# Mutating a nanobody against a HicB family antitoxin

The target was a bacterial HicB family antitoxin from a type II toxin-antitoxin system, or possibly one domain of it: MKREFMVYIQWDAESKMFIGTVPALPAAHSYAPTIELLRENIKEAIELVLEDHGESYEDMPTFISLESISIAG

The binder started as this nanobody (VHH): EVQLVESGGGLVQPGGSLRLSCAASGGTSRSISWGWFRQAPGKEREFVAAILIRSGYTAYADSVKGRFTISADNSKNTAYLQMNSLKPEDTAVYYCAKQSVPRPIDWGQGTLVTVSS

Modelled complex:
């Protein structure tokens, strides 16, 4: 069974690394100097988090969208 | 609570070799990867090498490919960096790093490598 997880990727200028976070699995995150290495790190982080918390594939939230919301300023 | 201790640094002539070790202690998190970084005087810290613990996938900075080899003995909670064909440009403080979930990157204190005649 294959599952897909959305990964939010940001550049952190202080550390000079990409940061990957997984909205559906907040404990799964990683840093890497390249996006290629980040993808490998995040894959392992996701696997480890799923193992630690047990798995309920049928109960996982479904991704719909990532949106920008403006606030008066 | 996770401590990383580097060792193996020192003075070596150009063309020489050194082997760095990084031993980890403590921690209750699941480990993802080991990394080595370095920082030369007056420069920003740069990536050197990484190894993923479960898959064994490795990545290297272009400047060290073919000369440096990262490895790990996960039963001893230890990572290594074999540095061959050393150049003066490799002179730096070398830091190991370990990534585990759900915690931030853990960093060692650094070990100085000087490549000079």
């Amino acid at each position: 069974m294959k599952r897909e997880f959305m990964v939010y990727i940001q550049w952190d200028a202080e550390s000079k690394m990409f940061i990957g976070t997984v909205p559906a699995l907040p404990a799964a995150h990683s840093y890497a100097p390249t996006i290629e290495l980040l993808r490998e790190n995040i894959k392992e982080a996701i696997e480890l988090v799923l193992e630690d918390h047990g798995e309920s594939y049928e109960d996982m939230p479904t991704f719909i969208s990532l949106e920008s919301i403006s606030i008066a300023g | 609570e996770v401590q990383l201790v580097e060792s193996g640094g020192g003075l070596v002539q150009p063309g020489g070799s050194l082997r760095l070790s990084c031993a980890a202690s403590g921690g209750t998190s699941r480990s993802i990867s080991w990394g080595w970084f370095r920082q030369a005087p007056g420069k920003e810290r740069e990536f050197v090498a990484a190894i993923l613990i479960r898959s064994g996938y490795t990545a290297y900075a272009d400047s060290v490919k073919g000369r440096f080899t990262i490895s790990a003995d996960n039963s001893k909670n230890t990572a290594y960096l074999q540095m061959n064909s050393l150049k003066p440009e490799d002179t730096a403080v070398y830091y190991c790093a370990k990534q585990s979930v759900p915690r931030p990157i853990d960093w060692g204190q650094g070990t100085l490598v000087t490549v000079s005649s």

Residues are numbered sequentially along each chain, not by an antibody scheme. All structures and binding outcomes here were computed by a prediction model, not measured.

## The site

A helical stretch of the target presented acidic E36, E40, E44, E51 and D52 alongside polar N41 and nonpolar L37, A45 and L48. The binder's CDR1 and CDR2 loops lay against it. CDR3 also reached the target's A27, H29, S30 and Y31, where a loop ran into a strand, while the binder's framework met target K16, M17, P33 and L37.

Each round was compared with the reference, the best design up to that point.

## Round 1: S31G and L52I

S31G in CDR1 and L52I in CDR2 together came out ahead in the prediction, and both entered the reference. Binder position 31 only grazed the target before and after, and I52 rested on target E40, N41 and E44 as leucine had. Nearby, binder I32 gained packing on target E44, and binder R54 exchanged a backbone hydrogen bond to that glutamate for a salt bridge. The loops may have settled better on the helix, but neither mutation could be credited alone.

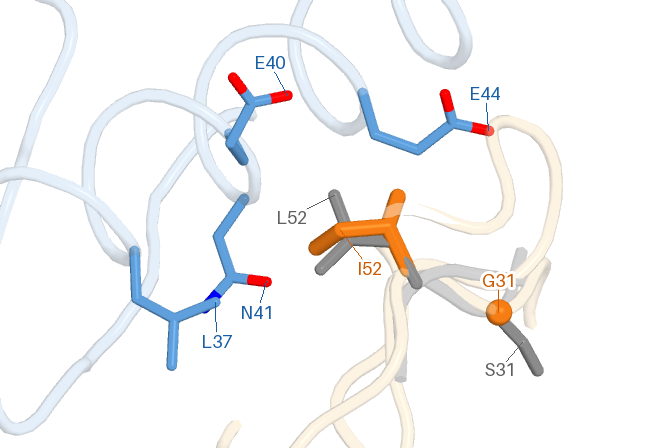
L52I and S31G near target L37, E40, N41 and E44, with old side chains gray, new ones orange and target residues blue. Throughout, dashed lines are the polar contacts of just the one model drawn; a bond that most other predictions lack is treated as absent in the text.

## Round 2: Y57N and I105M

Pairing Y57N in CDR2 with I105M in CDR3 underperformed in silico, so neither was kept. Tyrosine had hydrogen-bonded to target E36 and covered L37 and E40, whereas asparagine hardly reached E40. Binder M105 made fuller contact with target M17, but probably could not make up for the missing ring.

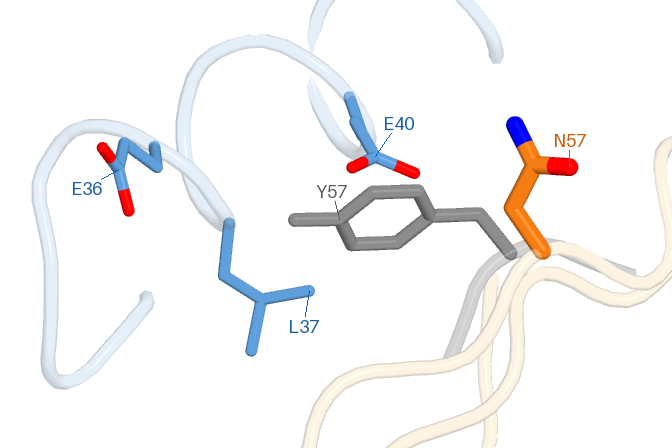
Y57N beside target E36, L37 and E40.

## Round 3: R103G

R103G in CDR3 was predicted to be advantageous and was carried forward. In the reference, arginine only brushed target H29, while glycine formed a backbone hydrogen bond to it. Added flexibility may have let the main chain approach more comfortably, outweighing losses elsewhere, including the bond from binder Y57 to target E36.

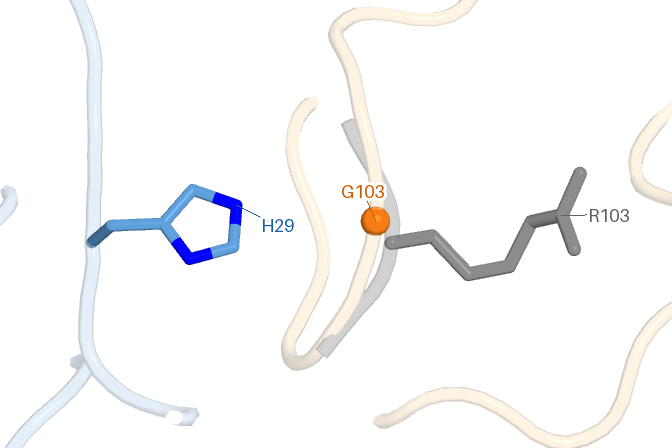
R103G beside target H29.

## Round 4: Y57A

Y57A in CDR2 came out far behind in the prediction and was discarded. The mutant could not be placed reliably on the target, leaving no new contacts to interpret. Presumably a methyl group could not replace the ring that had lain across target L37 and E40.

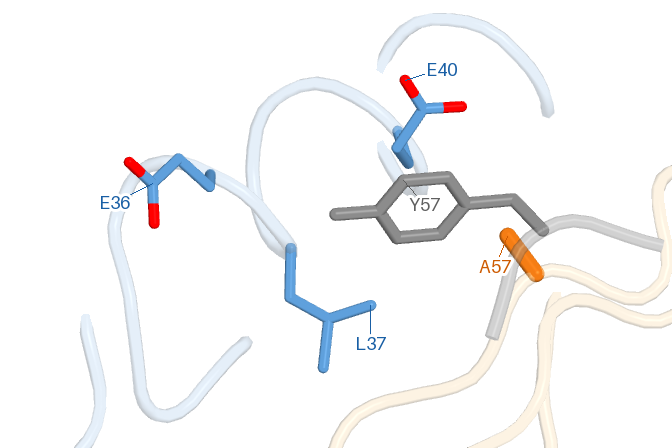
Y57A with target E36, L37 and E40.

## Round 5: G31D and Y57T

G31D in CDR1 with Y57T in CDR2 was predicted to be severely damaging, and the reference stood. Binder D31 remained peripheral, although it brought negative charge near target E44. Threonine lost the tyrosine's contact with target L37 and only skimmed E40. The effects could not be separated, but the result again suggested a need for a large side chain at position 57.

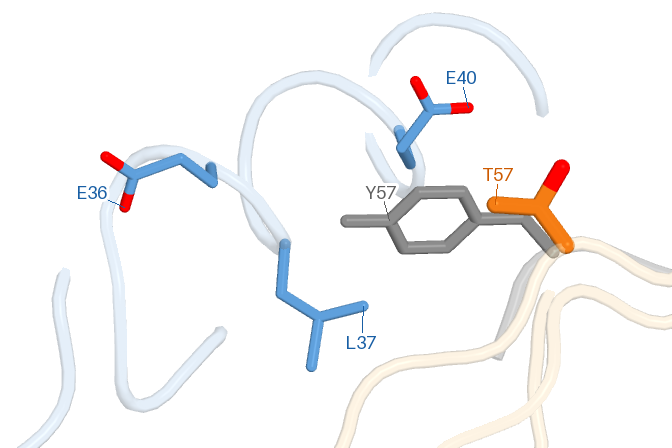
Y57T facing target E36, L37 and E40.

## Round 6: I52V

I52V in CDR2 was predicted to be tolerated, with little net change, so the reference kept isoleucine. The shorter valine held target E40 and E44 but no longer packed against N41. Binder R54 also lost its salt bridges to target E44 and E47 while regaining a backbone bond, suggesting that those bridges were replaceable.

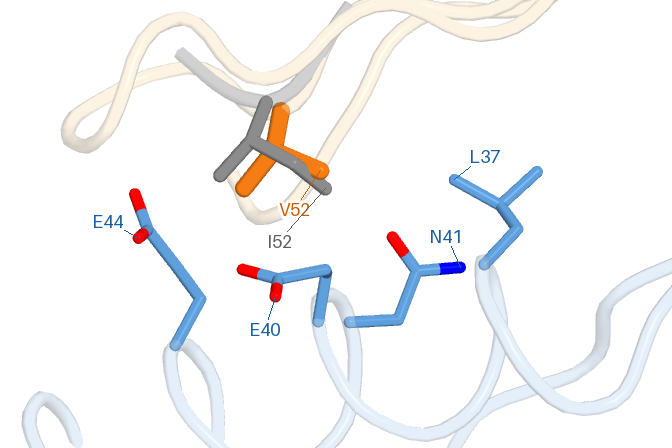
I52V among target L37, E40, N41 and E44.

## Round 7: R54Y

The CDR2 mutation R54Y underperformed in silico and was dropped. Arginine had formed salt bridges with target E44, E47 and E51 while lying against E44 and L48. Tyrosine preserved that packing and made a backbone hydrogen bond to target E44, which pointed to lost positive charge as the likely cost.

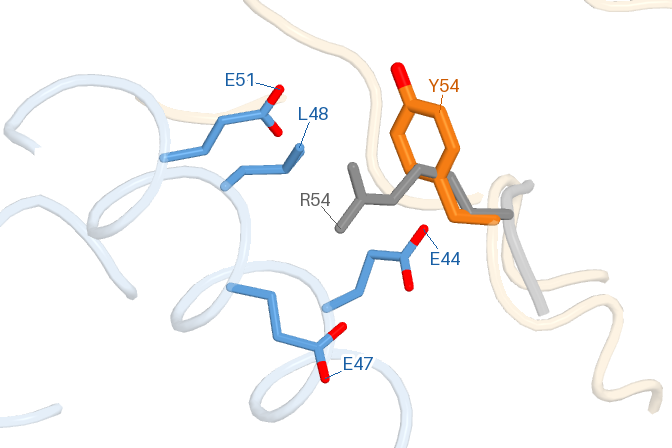
R54Y near target E44, E47, L48 and E51.

## Round 8: R54M

R54M, at the same position, fell far behind in the prediction, and arginine stayed. Like tyrosine, methionine gave up the salt bridges, but it also lost packing on target L48. That may explain the larger penalty: this part of the helix seemed to reward both charge and nonpolar coverage.

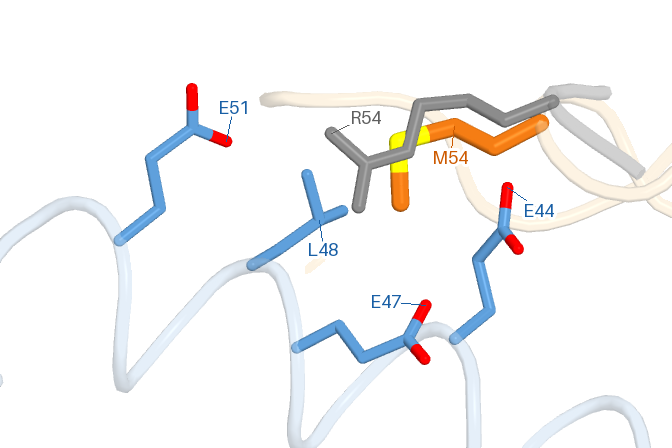
R54M near target E44, E47, L48 and E51.

## Round 9: R30S and I32F

Together, R30S and I32F in CDR1 underperformed heavily in silico and were set aside. Binder R30 had paired with target E51 and D52 and leaned on L48, whereas serine made no lasting contact. Binder F32 kept isoleucine's partners and added target L48, while binder V101 lost its hold on that leucine. Lost charge, crowding by the ring, or both could have been responsible.

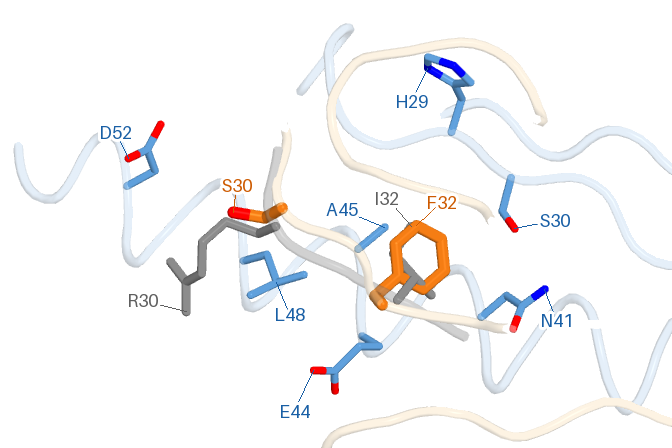
I32F and R30S with target residues including N41, E44, A45, L48 and D52.

## Round 10: Q99L

Q99L in CDR3 was predicted to be damaging and was not adopted. Glutamine had hydrogen-bonded to target S30 and the backbone of Y31. Leucine still rested against target Y31, but its hydrocarbon side chain could not supply those bonds, suggesting that the strand preferred a polar partner.

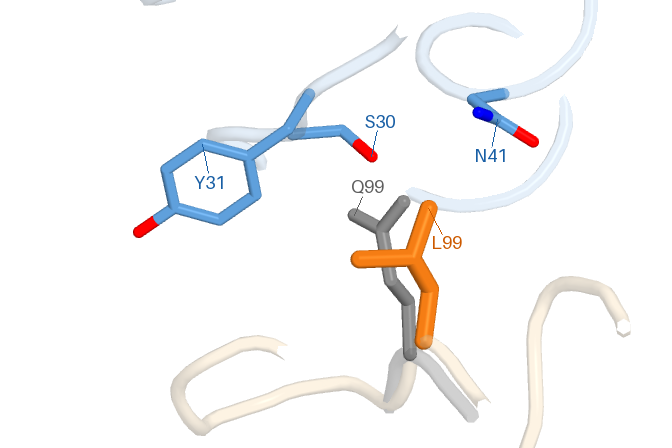
Q99L beside target S30, Y31 and N41.

## Round 11: R30E

Reversing a CDR1 charge with R30E came out behind in the prediction, leaving the reference unchanged. The salt bridges to target E51 and D52 vanished, and contact with L48 became marginal. Glutamate was probably a poor match for this acidic end of the helix.

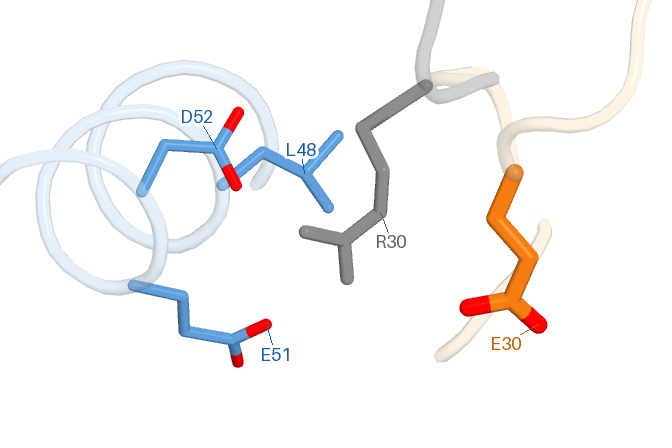
R30E near target L48, E51 and D52.

## Round 12: Q99V and V101G

The CDR3 pair Q99V and V101G underperformed in silico, and neither was retained. Valine at 99 lacked glutamine's hydrogen bonds to the target strand. Glycine at 101 gave up nonpolar contact with target A27, A45 and L48. Either loss could have accounted for the decline.

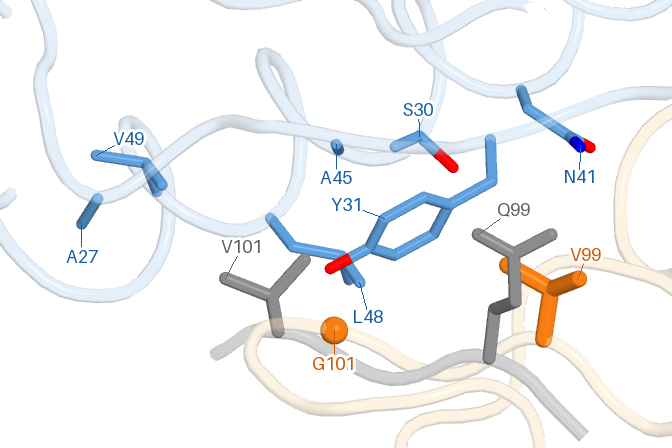
Q99V and V101G with target residues including A27, S30, Y31, A45 and L48.

## Round 13: I32N

I32N in CDR1 was predicted to be strongly damaging, so isoleucine remained. It had nestled against target N41, E44 and A45. Asparagine hydrogen-bonded to the backbone of target N41 but packed only against A45. The new bond probably did not repay the lost packing and the cost of removing an amide from water.

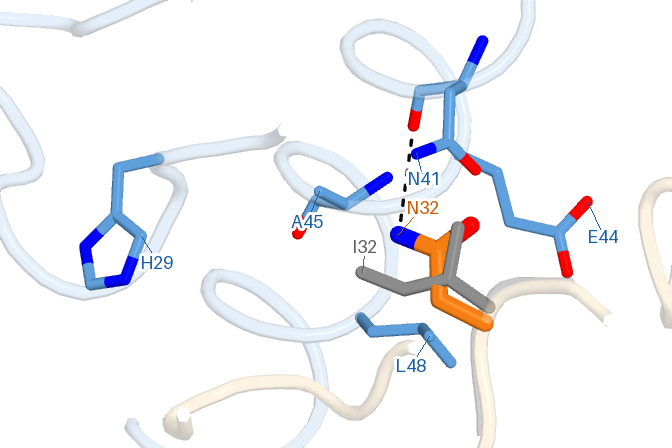
I32N among target H29, N41, E44, A45 and L48.

## Round 14: P102G

P102G in CDR3 outperformed the reference in silico and was carried forward. Proline had scarcely met target A27, while glycine joined it through a backbone-to-backbone hydrogen bond. Removing proline's ring frees a backbone NH and loosens the chain, either of which may have enabled the bond. Binder Y57 also regained its hydrogen bond to target E36, while binder R54 lost its bridges to target E44 and E47 but kept E51.

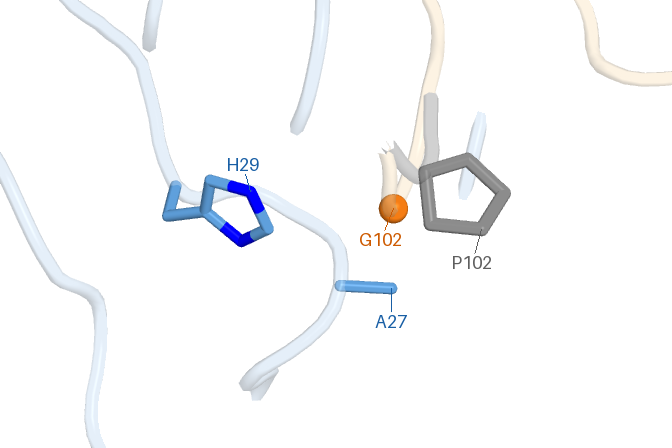
P102G beside target A27 and H29.

## Round 15: G102I

G102I, at the same CDR3 position, came out far behind in the prediction, and glycine was kept. Isoleucine made no stable target contact. The bond to target A27 disappeared, as did the one from binder G103 to target H29. Since isoleucine also has a backbone NH, glycine's advantage likely depended on its small size or flexibility.

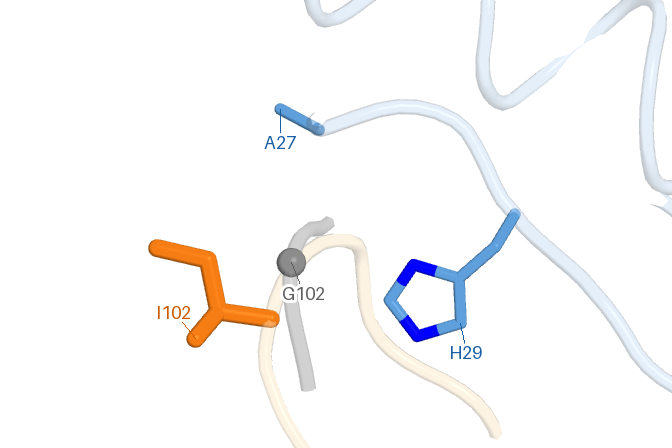
G102I beside target A27 and H29.

## Round 16: R30S and Q99S

Combining R30S in CDR1 with Q99S in CDR3 was predicted to be highly damaging, and the reference held. Serine at binder position 30 touched target L48 but could not form salt bridges with E51 and D52. Binder S99 still hydrogen-bonded to target S30 but lost the bond and packing to Y31. Both shortened side chains may have contributed.

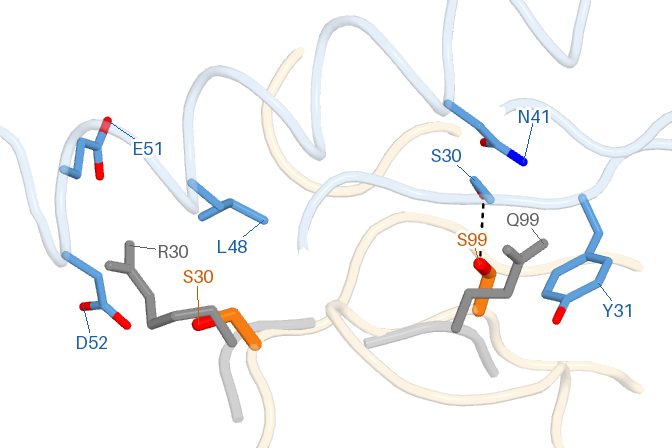
Q99S and R30S with target S30, Y31, N41, L48, E51 and D52.

## The final design

The best design, from round 14, carried S31G, L52I, P102G and R103G: EVQLVESGGGLVQPGGSLRLSCAASGGTSRGISWGWFRQAPGKEREFVAAIIIRSGYTAYADSVKGRFTISADNSKNTAYLQMNSLKPEDTAVYYCAKQSVGGPIDWGQGTLVTVSS

It came out far ahead of the starting nanobody in the prediction, with moderate confidence in the modelled interface.

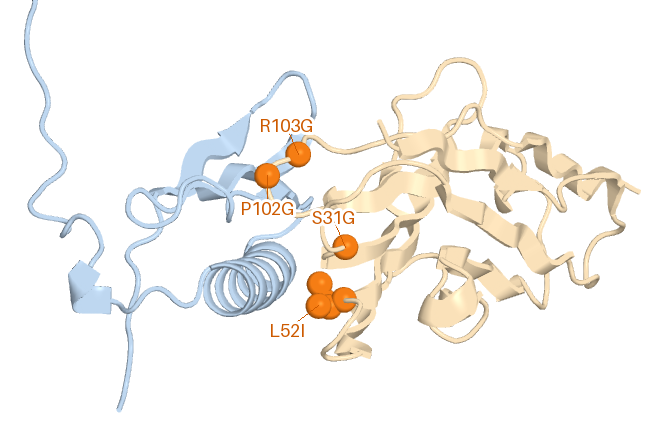
The whole final complex, with the target pale blue, the binder pale orange and side chains that differ from the start as orange spheres.

## What this target wants from a binder

Along the target helix, the predictions favored arginine at binder positions 30 and 54, covering target L48 and pairing with the acidic patch around E51. They also favored a nonpolar side chain at 32, isoleucine or valine at 52, and tyrosine at 57 over target L37 and E40.

In CDR3, they favored glutamine at 99 for bonding to the target strand, and glycines at 102 and 103 for backbone bonds to target A27 and H29. Binder V101 and framework F37, F47 and W107 supplied nonpolar contacts, though none was tested alone.

The changes to avoid, according to the predictions, were removing the positive charge at binder position 30 or 54, shrinking 57, making 32 polar or 99 nonpolar, and adding bulk at 102.